Side-chain swaps in a nanobody against dihydroneopterin aldolase

The starting design was a nanobody (VHH) modelled against the helical surface of dihydroneopterin aldolase from Alphaproteobacteria, with its CDR loops and part of its framework touching the target. Every structure and outcome here was computed, and none was confirmed by experiment.

Target sequence: MAGFTLLRMSRFVADSRTLLVQGLEVECLIGVHRHERSSVQRVLVDVELEVEPNRHGDDLNCVVSYEDVVTAVRRLAADGHIQLVETLADRVATCCLSFDSAVSVNVTVLKPDVLPDAAALGVRVRQTR

Starting nanobody: QVQLQESGGGLVQAGGSLRLSCAASGRPVSDFSMGWYRQAPGKERELVATITRSGGTIYADSVRGRFTIARDNAKNTVYLQMNSLNPEDTAVYYCNALLIYRGRSRVDLYWGQGTQVTVSS

A model of the two together, with the target as the first chain:
Amino acid sequence: MAGFTLLRMSRFVADSRTLLVQGLEVECLIGVHRHERSSVQRVLVDVELEVEPNRHGDDLNCVVSYEDVVTAVRRLAADGHIQLVETLADRVATCCLSFDSAVSVNVTVLKPDVLPDAAALGVRVRQTR
Amino acid sequence: QVQLQESGGGLVQAGGSLRLSCAASGRPVSDFSMGWYRQAPGKERELVATITRSGGTIYADSVRGRFTIARDNAKNTVYLQMNSLNPEDTAVYYCNALLIYRGRSRVDLYWGQGTQVTVSS
Repeated sequence: MAGFTLLRMSRFVADSRTLLVQGLEVECLIGVHRHERSSVQRVLVDVELEVEPNRHGDDLNCVVSYEDVVTAVRRLAADGHIQLVETLADRVATCCLSFDSAVSVNVTVLKPDVLPDAAALGVRVRQTR
Repeated sequence: QVQLQESGGGLVQAGGSLRLSCAASGRPVSDFSMGWYRQAPGKERELVATITRSGGTIYADSVRGRFTIARDNAKNTVYLQMNSLNPEDTAVYYCNALLIYRGRSRVDLYWGQGTQVTVSS
């Protein structure tokens, strides 16, 4: 029982951990049309960042902070005019993979105000370390 | 009024080290996420390193392991320690401060005027 119990307990340790930022609203100068160069739009950003699971001991220094992810997204969205939603998504994904424990990331960038009869248009990108 | 002043740039031989400083005025640096960007001739400005209010750091892959960002709240200054420099690190380096407002999607970005770093072979 003791050996089987230890094996059973170890098999219940998380195999992966995914940090989520969902529906983050930012203001962004984005798009290829001339009016989009001077007028901000609402943009919704999702981040799903897979990290190596570790024992964190309830210690913030042992995990990737979603506040740091949010800060990175806001910084990238605010950095001048961006032509393509793909560019913002790629920049966010690349930045997220800079965290030491990052394994992979999915980034979704949506423009919810483009078409009156669609909830949103955009792209999703996946990058792996 | 928030102002950022970079210093510490110059000419250095490949393999050498340099420390850039960014002195802030108008607000404590602890209010910001601070960052360093660089722009080489003919290239777009790129993010080099950031440090968040909580102390989390992000580095571009091209500088990871060689550059270190640090904040000194007592001196209201952010540093970029650059080791193992190579000619591809030649650029104008800019300090940047990001102010995030609680409950708002808008942010403010503040930029310094830049300091030149030149790495000779």

Residues are numbered sequentially along each chain, not by an antibody scheme. The target's R75 was hydrogen-bonded by the binder's S33 and N96 and flanked by its T50 and L98. In CDR2, T52 and S54 hydrogen-bonded to the target's D68, and I58 lay against its C95 and F99. CDR3 ran across the target's T71, R74 and A78 and reached the strand at E25 and V26. From the framework, E44 and R64 formed salt bridges with the target's R91 and D100, respectively.

Each mutant was made from, and compared with, the best design up to that point, called the parent sequence.

Relative to the starting design, S105→N/V107→Q made the predicted interaction much weaker. In CDR3, S105 had rested on the target's E25 and V26 and made a backbone hydrogen bond to R74, while V107 lay against R74. The mutant could not be placed reliably. Larger, polar amides may have fitted this close approach poorly, but neither swap could be blamed individually.

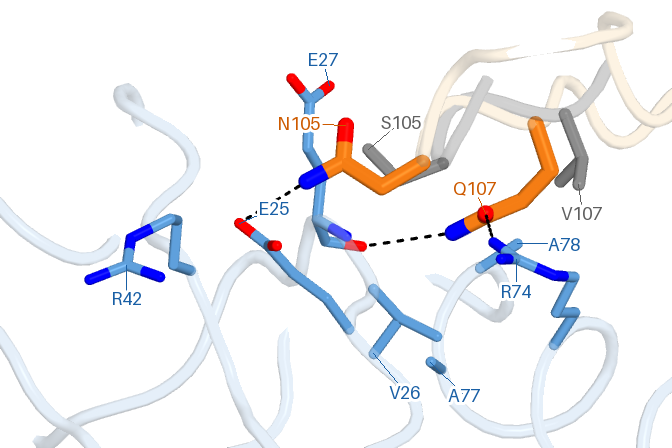
S105→N/V107→Q near the target's E25, V26 and R74, with old side chains in gray, new ones in orange and target residues in blue. Dashes in these pictures mark polar contacts in a single prediction; the text counts only contacts that most of the models share.

With I100→E/R106→K in place, the binder was predicted to bind better. I100 had offered only nonpolar contact to the target's T71 and R74. Glutamate kept that contact and added a hydrogen bond to T71 and a salt bridge with R74, although the binder's S105 lost its backbone bond to R74. Position 106 only grazed the target's E27 with either residue. Charge pairing at position 100 was the likelier source of the gain, but it was not tested alone. Both swaps entered the parent sequence.

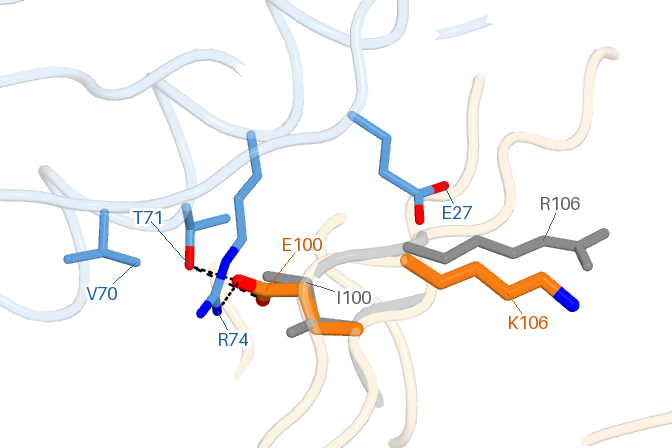
I100→E/R106→K with the target's E27, T71 and R74.

One would expect the E100→Y/S105→T mutant to bind far more weakly than the parent sequence. Tyrosine still hydrogen-bonded to the target's T71 and lay against T71 and R74, but being neutral it could not keep the salt bridge. T105 touched the target's E25 and E27, where serine had touched E25 and V26. The lost charge pair may have contributed, as may the bulk of the ring or the shifted contact at 105.

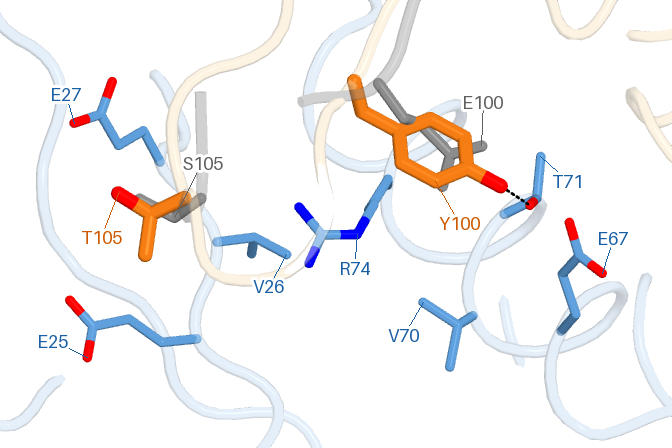
E100→Y/S105→T with the target's E25, E27, T71 and R74.

The T52→Y mutant was next set against the parent sequence, and its predicted binding was judged better. In CDR2, threonine had touched the target's D68 and T71 and hydrogen-bonded to D68. Tyrosine gave up that bond but extended the contact to A72 and F99. Nearby, the binder's I58 moved from the target's C95 to S98, and its D61 gained a salt bridge with R129. The broad ring probably covered this partly nonpolar patch better than a short side chain could. Y52 was carried forward.

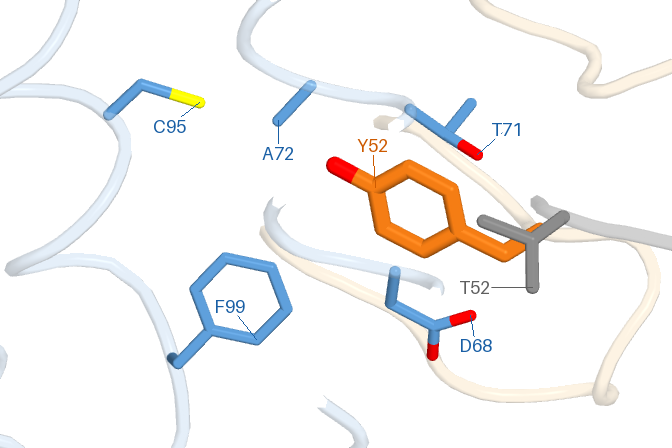
T52→Y among the target's D68, T71, A72 and F99.

The L98→R mutant's predicted engagement with the target faded sharply. L98, in CDR3, had lain against the target's R75, and with arginine there no dependable binding mode emerged. Leucine can rest on the hydrocarbon part of an arginine side chain, whereas a second arginine would probably bring like charges together.

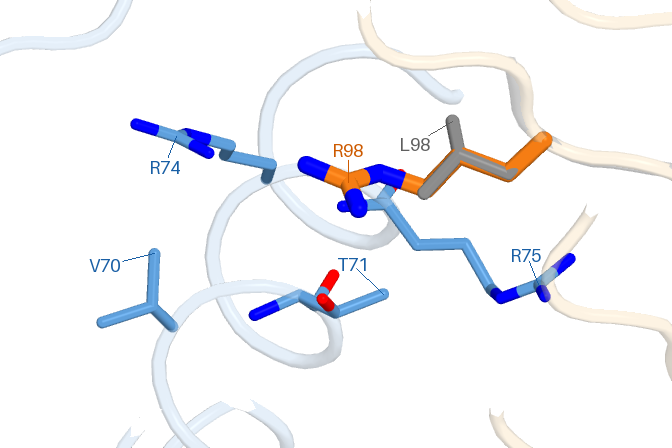
L98→R laid onto the earlier design's pose, beside the target's R74 and R75.

After I58→L/L109→F, predicted affinity held about level. Leucine at 58 touched the target's S98 and F99 just as isoleucine had. At the end of CDR3, F109 kept leucine's contacts with the target's A78 and D79 and also reached R75, as did the binder's Y37 and L47. The added contact brought no net benefit, and the parent sequence was kept.

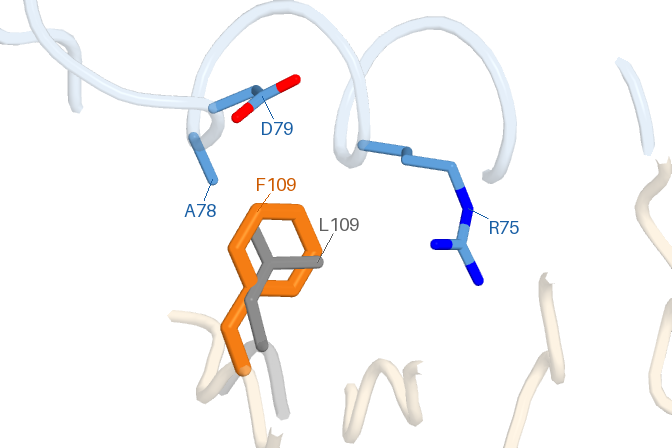
L109→F with the target's R75, A78 and D79.

Relative to the parent sequence, Y52→K made the modelled interaction much weaker. Lysine formed a salt bridge with the target's D68 but left T71, A72 and F99, and the binder's S54 lost its hydrogen bond to D68. A complementary charge was apparently poor compensation for the surface the ring had covered.

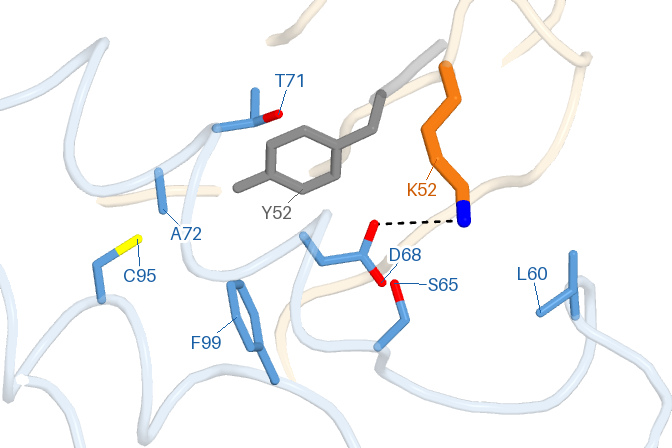
Y52→K with the target's D68, T71, A72 and F99.

With S33→Y/Y52→N in place, the binder was predicted to bind far worse. In CDR1, Y33 retained the backbone hydrogen bond to the target's R75 and reached D68 and T71, hydrogen-bonding to D68, but serine's side-chain bond to R75 was gone. N52 only brushed D68, and the binder's S54 again lost its bond there. A ring at 33 did not seem to replace the ring at 52, although either swap could have caused the drop.

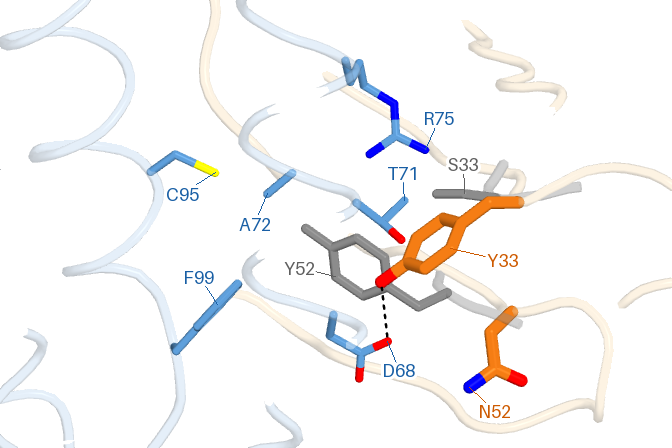
S33→Y/Y52→N with the target's D68, T71, R75 and F99.

One would expect the Y59→W/L109→Y mutant to bind about as tightly as the parent sequence. Y59, in CDR2, had made a backbone hydrogen bond to the target's S98, which W59 hardly reached. Y109 kept the contacts with the target's A78 and D79, leaned on R75 and hydrogen-bonded to its backbone. Gains and losses may have cancelled, or both positions may have been tolerant. Neither swap was kept.

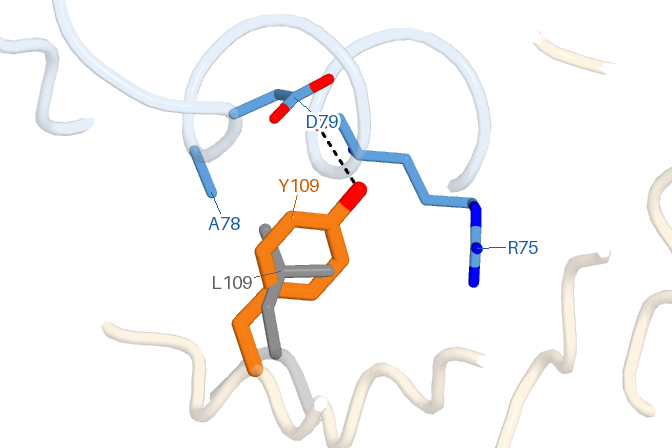
L109→Y with the target's R75, A78 and D79.

When the I58→T mutant was compared with the parent sequence, its predicted binding was judged better. Threonine touched the same target residues as isoleucine, S98 and F99. Elsewhere, the binder's L47 met the target's R75 and S105 returned to E25, while the D61 salt bridge with R129 and the L109 contact with D79 disappeared. A smaller, more polar residue may have let the binder settle differently, but the contacts gave no clear explanation. T58 joined the parent sequence.

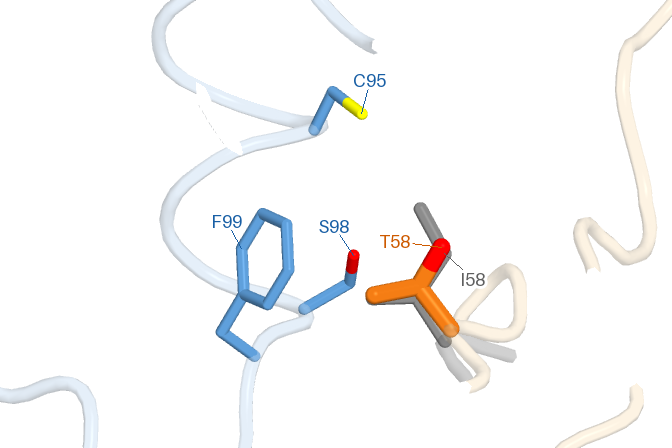
I58→T beside the target's C95, S98 and F99.

The Y52→E mutant's modelled engagement with the target fell away steeply. Glutamate lost the ring's contacts with the target's T71, A72 and F99 and put a negative charge next to D68. Repulsion probably added to the damage, but since lysine had also fared badly, loss of the ring was the more likely common cause.

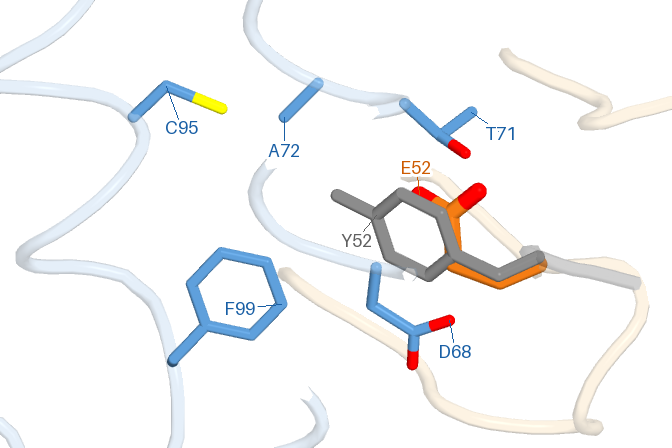
Y52→E with the target's D68, T71, A72 and F99.

As a result of G35→R, predicted affinity decreased greatly. G35, at the end of CDR1, had been just within reach of the target's R75, and the mutant gave no trustworthy complex. Glycine may have left room for R75 that a long, positive side chain would both crowd and make electrostatically unfavorable.

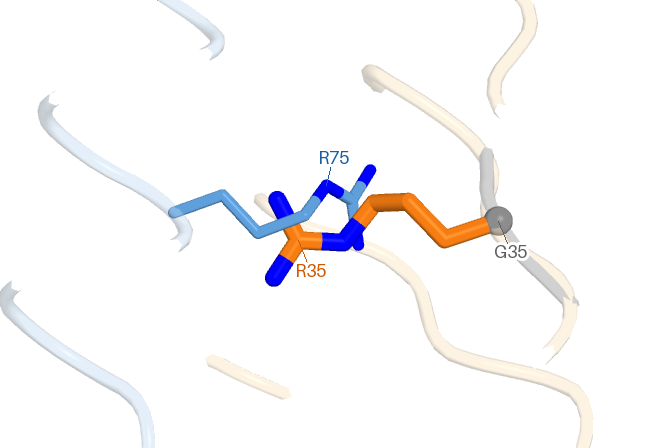
G35→R laid onto the earlier design's pose, next to the target's R75.

Relative to the parent sequence, G56→Y/T58→V made the predicted interaction weaker. G56, in CDR2, had scarcely met the target's D68, whereas Y56 lay on F99 and hydrogen-bonded to the backbone of D100. V58 kept threonine's contacts with the target's S98 and F99. However, the binder's Y52 lost touch with A72, and its L47 with R75. The new ring may have displaced the existing fit, or the hydroxyl at 58 may have mattered; the pair could not distinguish these.

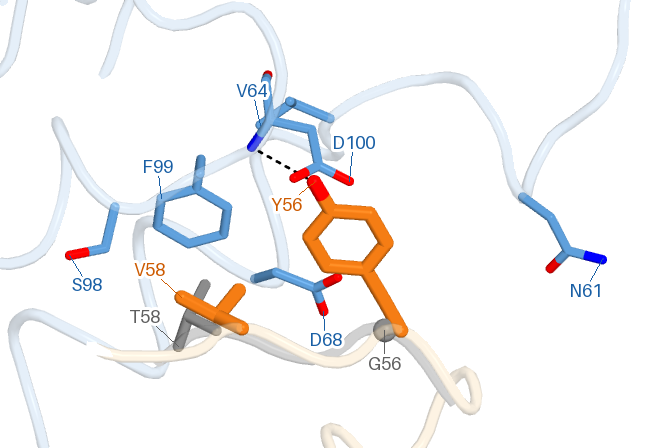
G56→Y/T58→V with the target's D68, S98, F99 and D100.

With E100→I/K106→G in place, the binder was expected to bind much worse, and no reliable placement was found. Isoleucine could not supply glutamate's hydrogen bond to the target's T71 or its salt bridge with R74. Yet the starting design had docked with I100, so that loss alone seemed insufficient. K106 had made only marginal contact with the target's E27, but glycine there may have loosened CDR3.

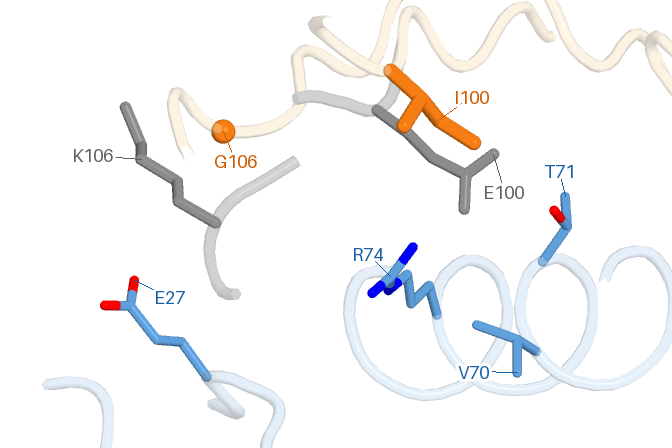
E100→I/K106→G laid onto the earlier design's pose, near the target's E27, T71 and R74.

One would expect the N96→R/L98→F mutant to bind far more weakly than the parent sequence. Both CDR3 residues had held the target's R75, N96 by a hydrogen bond and L98 by nonpolar contact. The mutant's position on the target was left uncertain. Added positive charge, added bulk or both probably disrupted the space around R75.

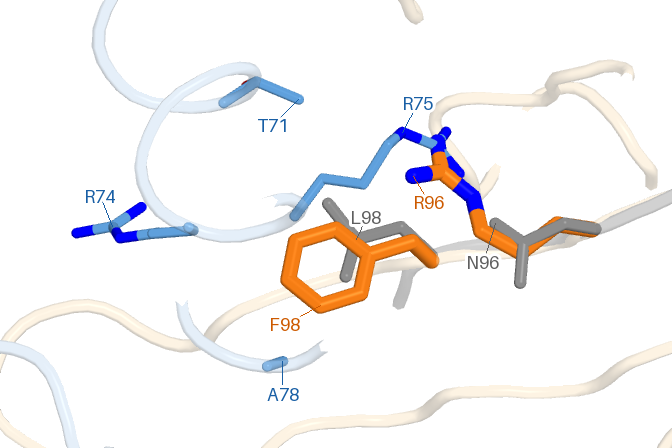
N96→R/L98→F laid onto the earlier design's pose, around the target's R75.

Against the parent sequence, the S33→L/Y52→I mutant's predicted binding was judged much worse, with no convincing complex. Leucine lacked the hydroxyl with which S33 had bonded to the target's R75, and isoleucine was unlikely to span D68, T71, A72 and F99 as tyrosine had. Either loss could have been responsible.

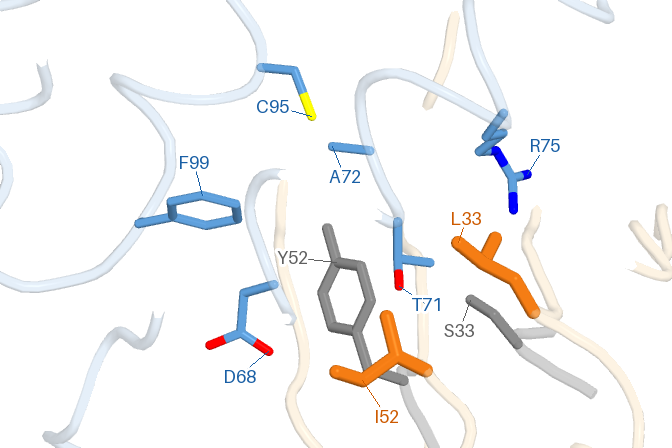
S33→L/Y52→I laid onto the earlier design's pose, with the target's D68, T71, R75 and F99.

The Y52→D/V107→I mutant's predicted engagement with the target dropped heavily, and the binder adopted a different pose. D52 left the patch around the target's D68 and F99 and ended up at the fringe of D79. I107 moved from the target's R74 to L76, R91, T94 and C95, with a backbone hydrogen bond to S98. These contacts reflected the relocation and said little about isoleucine in the original site. Replacing the ring with an acid may have driven the move. The parent sequence was retained.

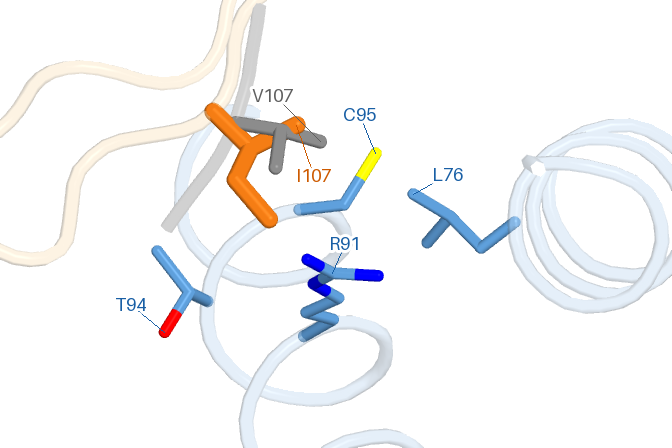
V107→I with the old binder laid onto the new pose, near the target's L76, R91, T94 and C95.

The best design overall carried T52→Y/I58→T/I100→E/R106→K. It was predicted to bind far better than the starting design, with a confidently modelled interface.

Final nanobody: QVQLQESGGGLVQAGGSLRLSCAASGRPVSDFSMGWYRQAPGKERELVATIYRSGGTTYADSVRGRFTIARDNAKNTVYLQMNSLNPEDTAVYYCNALLEYRGRSKVDLYWGQGTQVTVSS

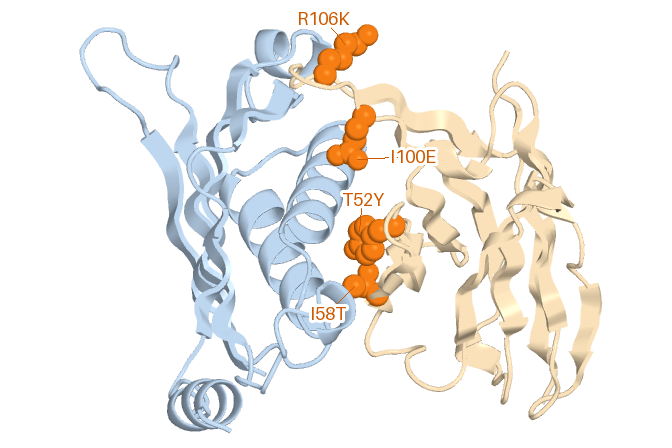
The whole final complex, with the target in pale blue, the binder in pale orange and side chains that differ from the start as orange spheres.

The predictions favored a binder that surrounded the target's R75 with compact, uncharged residues: S33 and N96 for hydrogen bonds, L47 and L98 for nonpolar contact, and glycine at 35. They favored tyrosine at 52 to cover the target's D68, T71, A72 and F99, with S54 bonding to D68, and threonine over isoleucine at 58 beside S98 and F99. Glutamate at 100 appeared to suit the target's T71 and R74, although it was only tested in paired swaps. Small residues at 105 and 107 completed the CDR3 contact, and the framework's E44 and R45 paired with the target's R91 and D79.

The predictions disfavored new arginines near the target's R75, either charge in place of Y52 and, less certainly, larger polar residues at 105 and 107 or glycine at 106. Mutants with aromatic residues at 109 added contacts without any predicted gain in binding.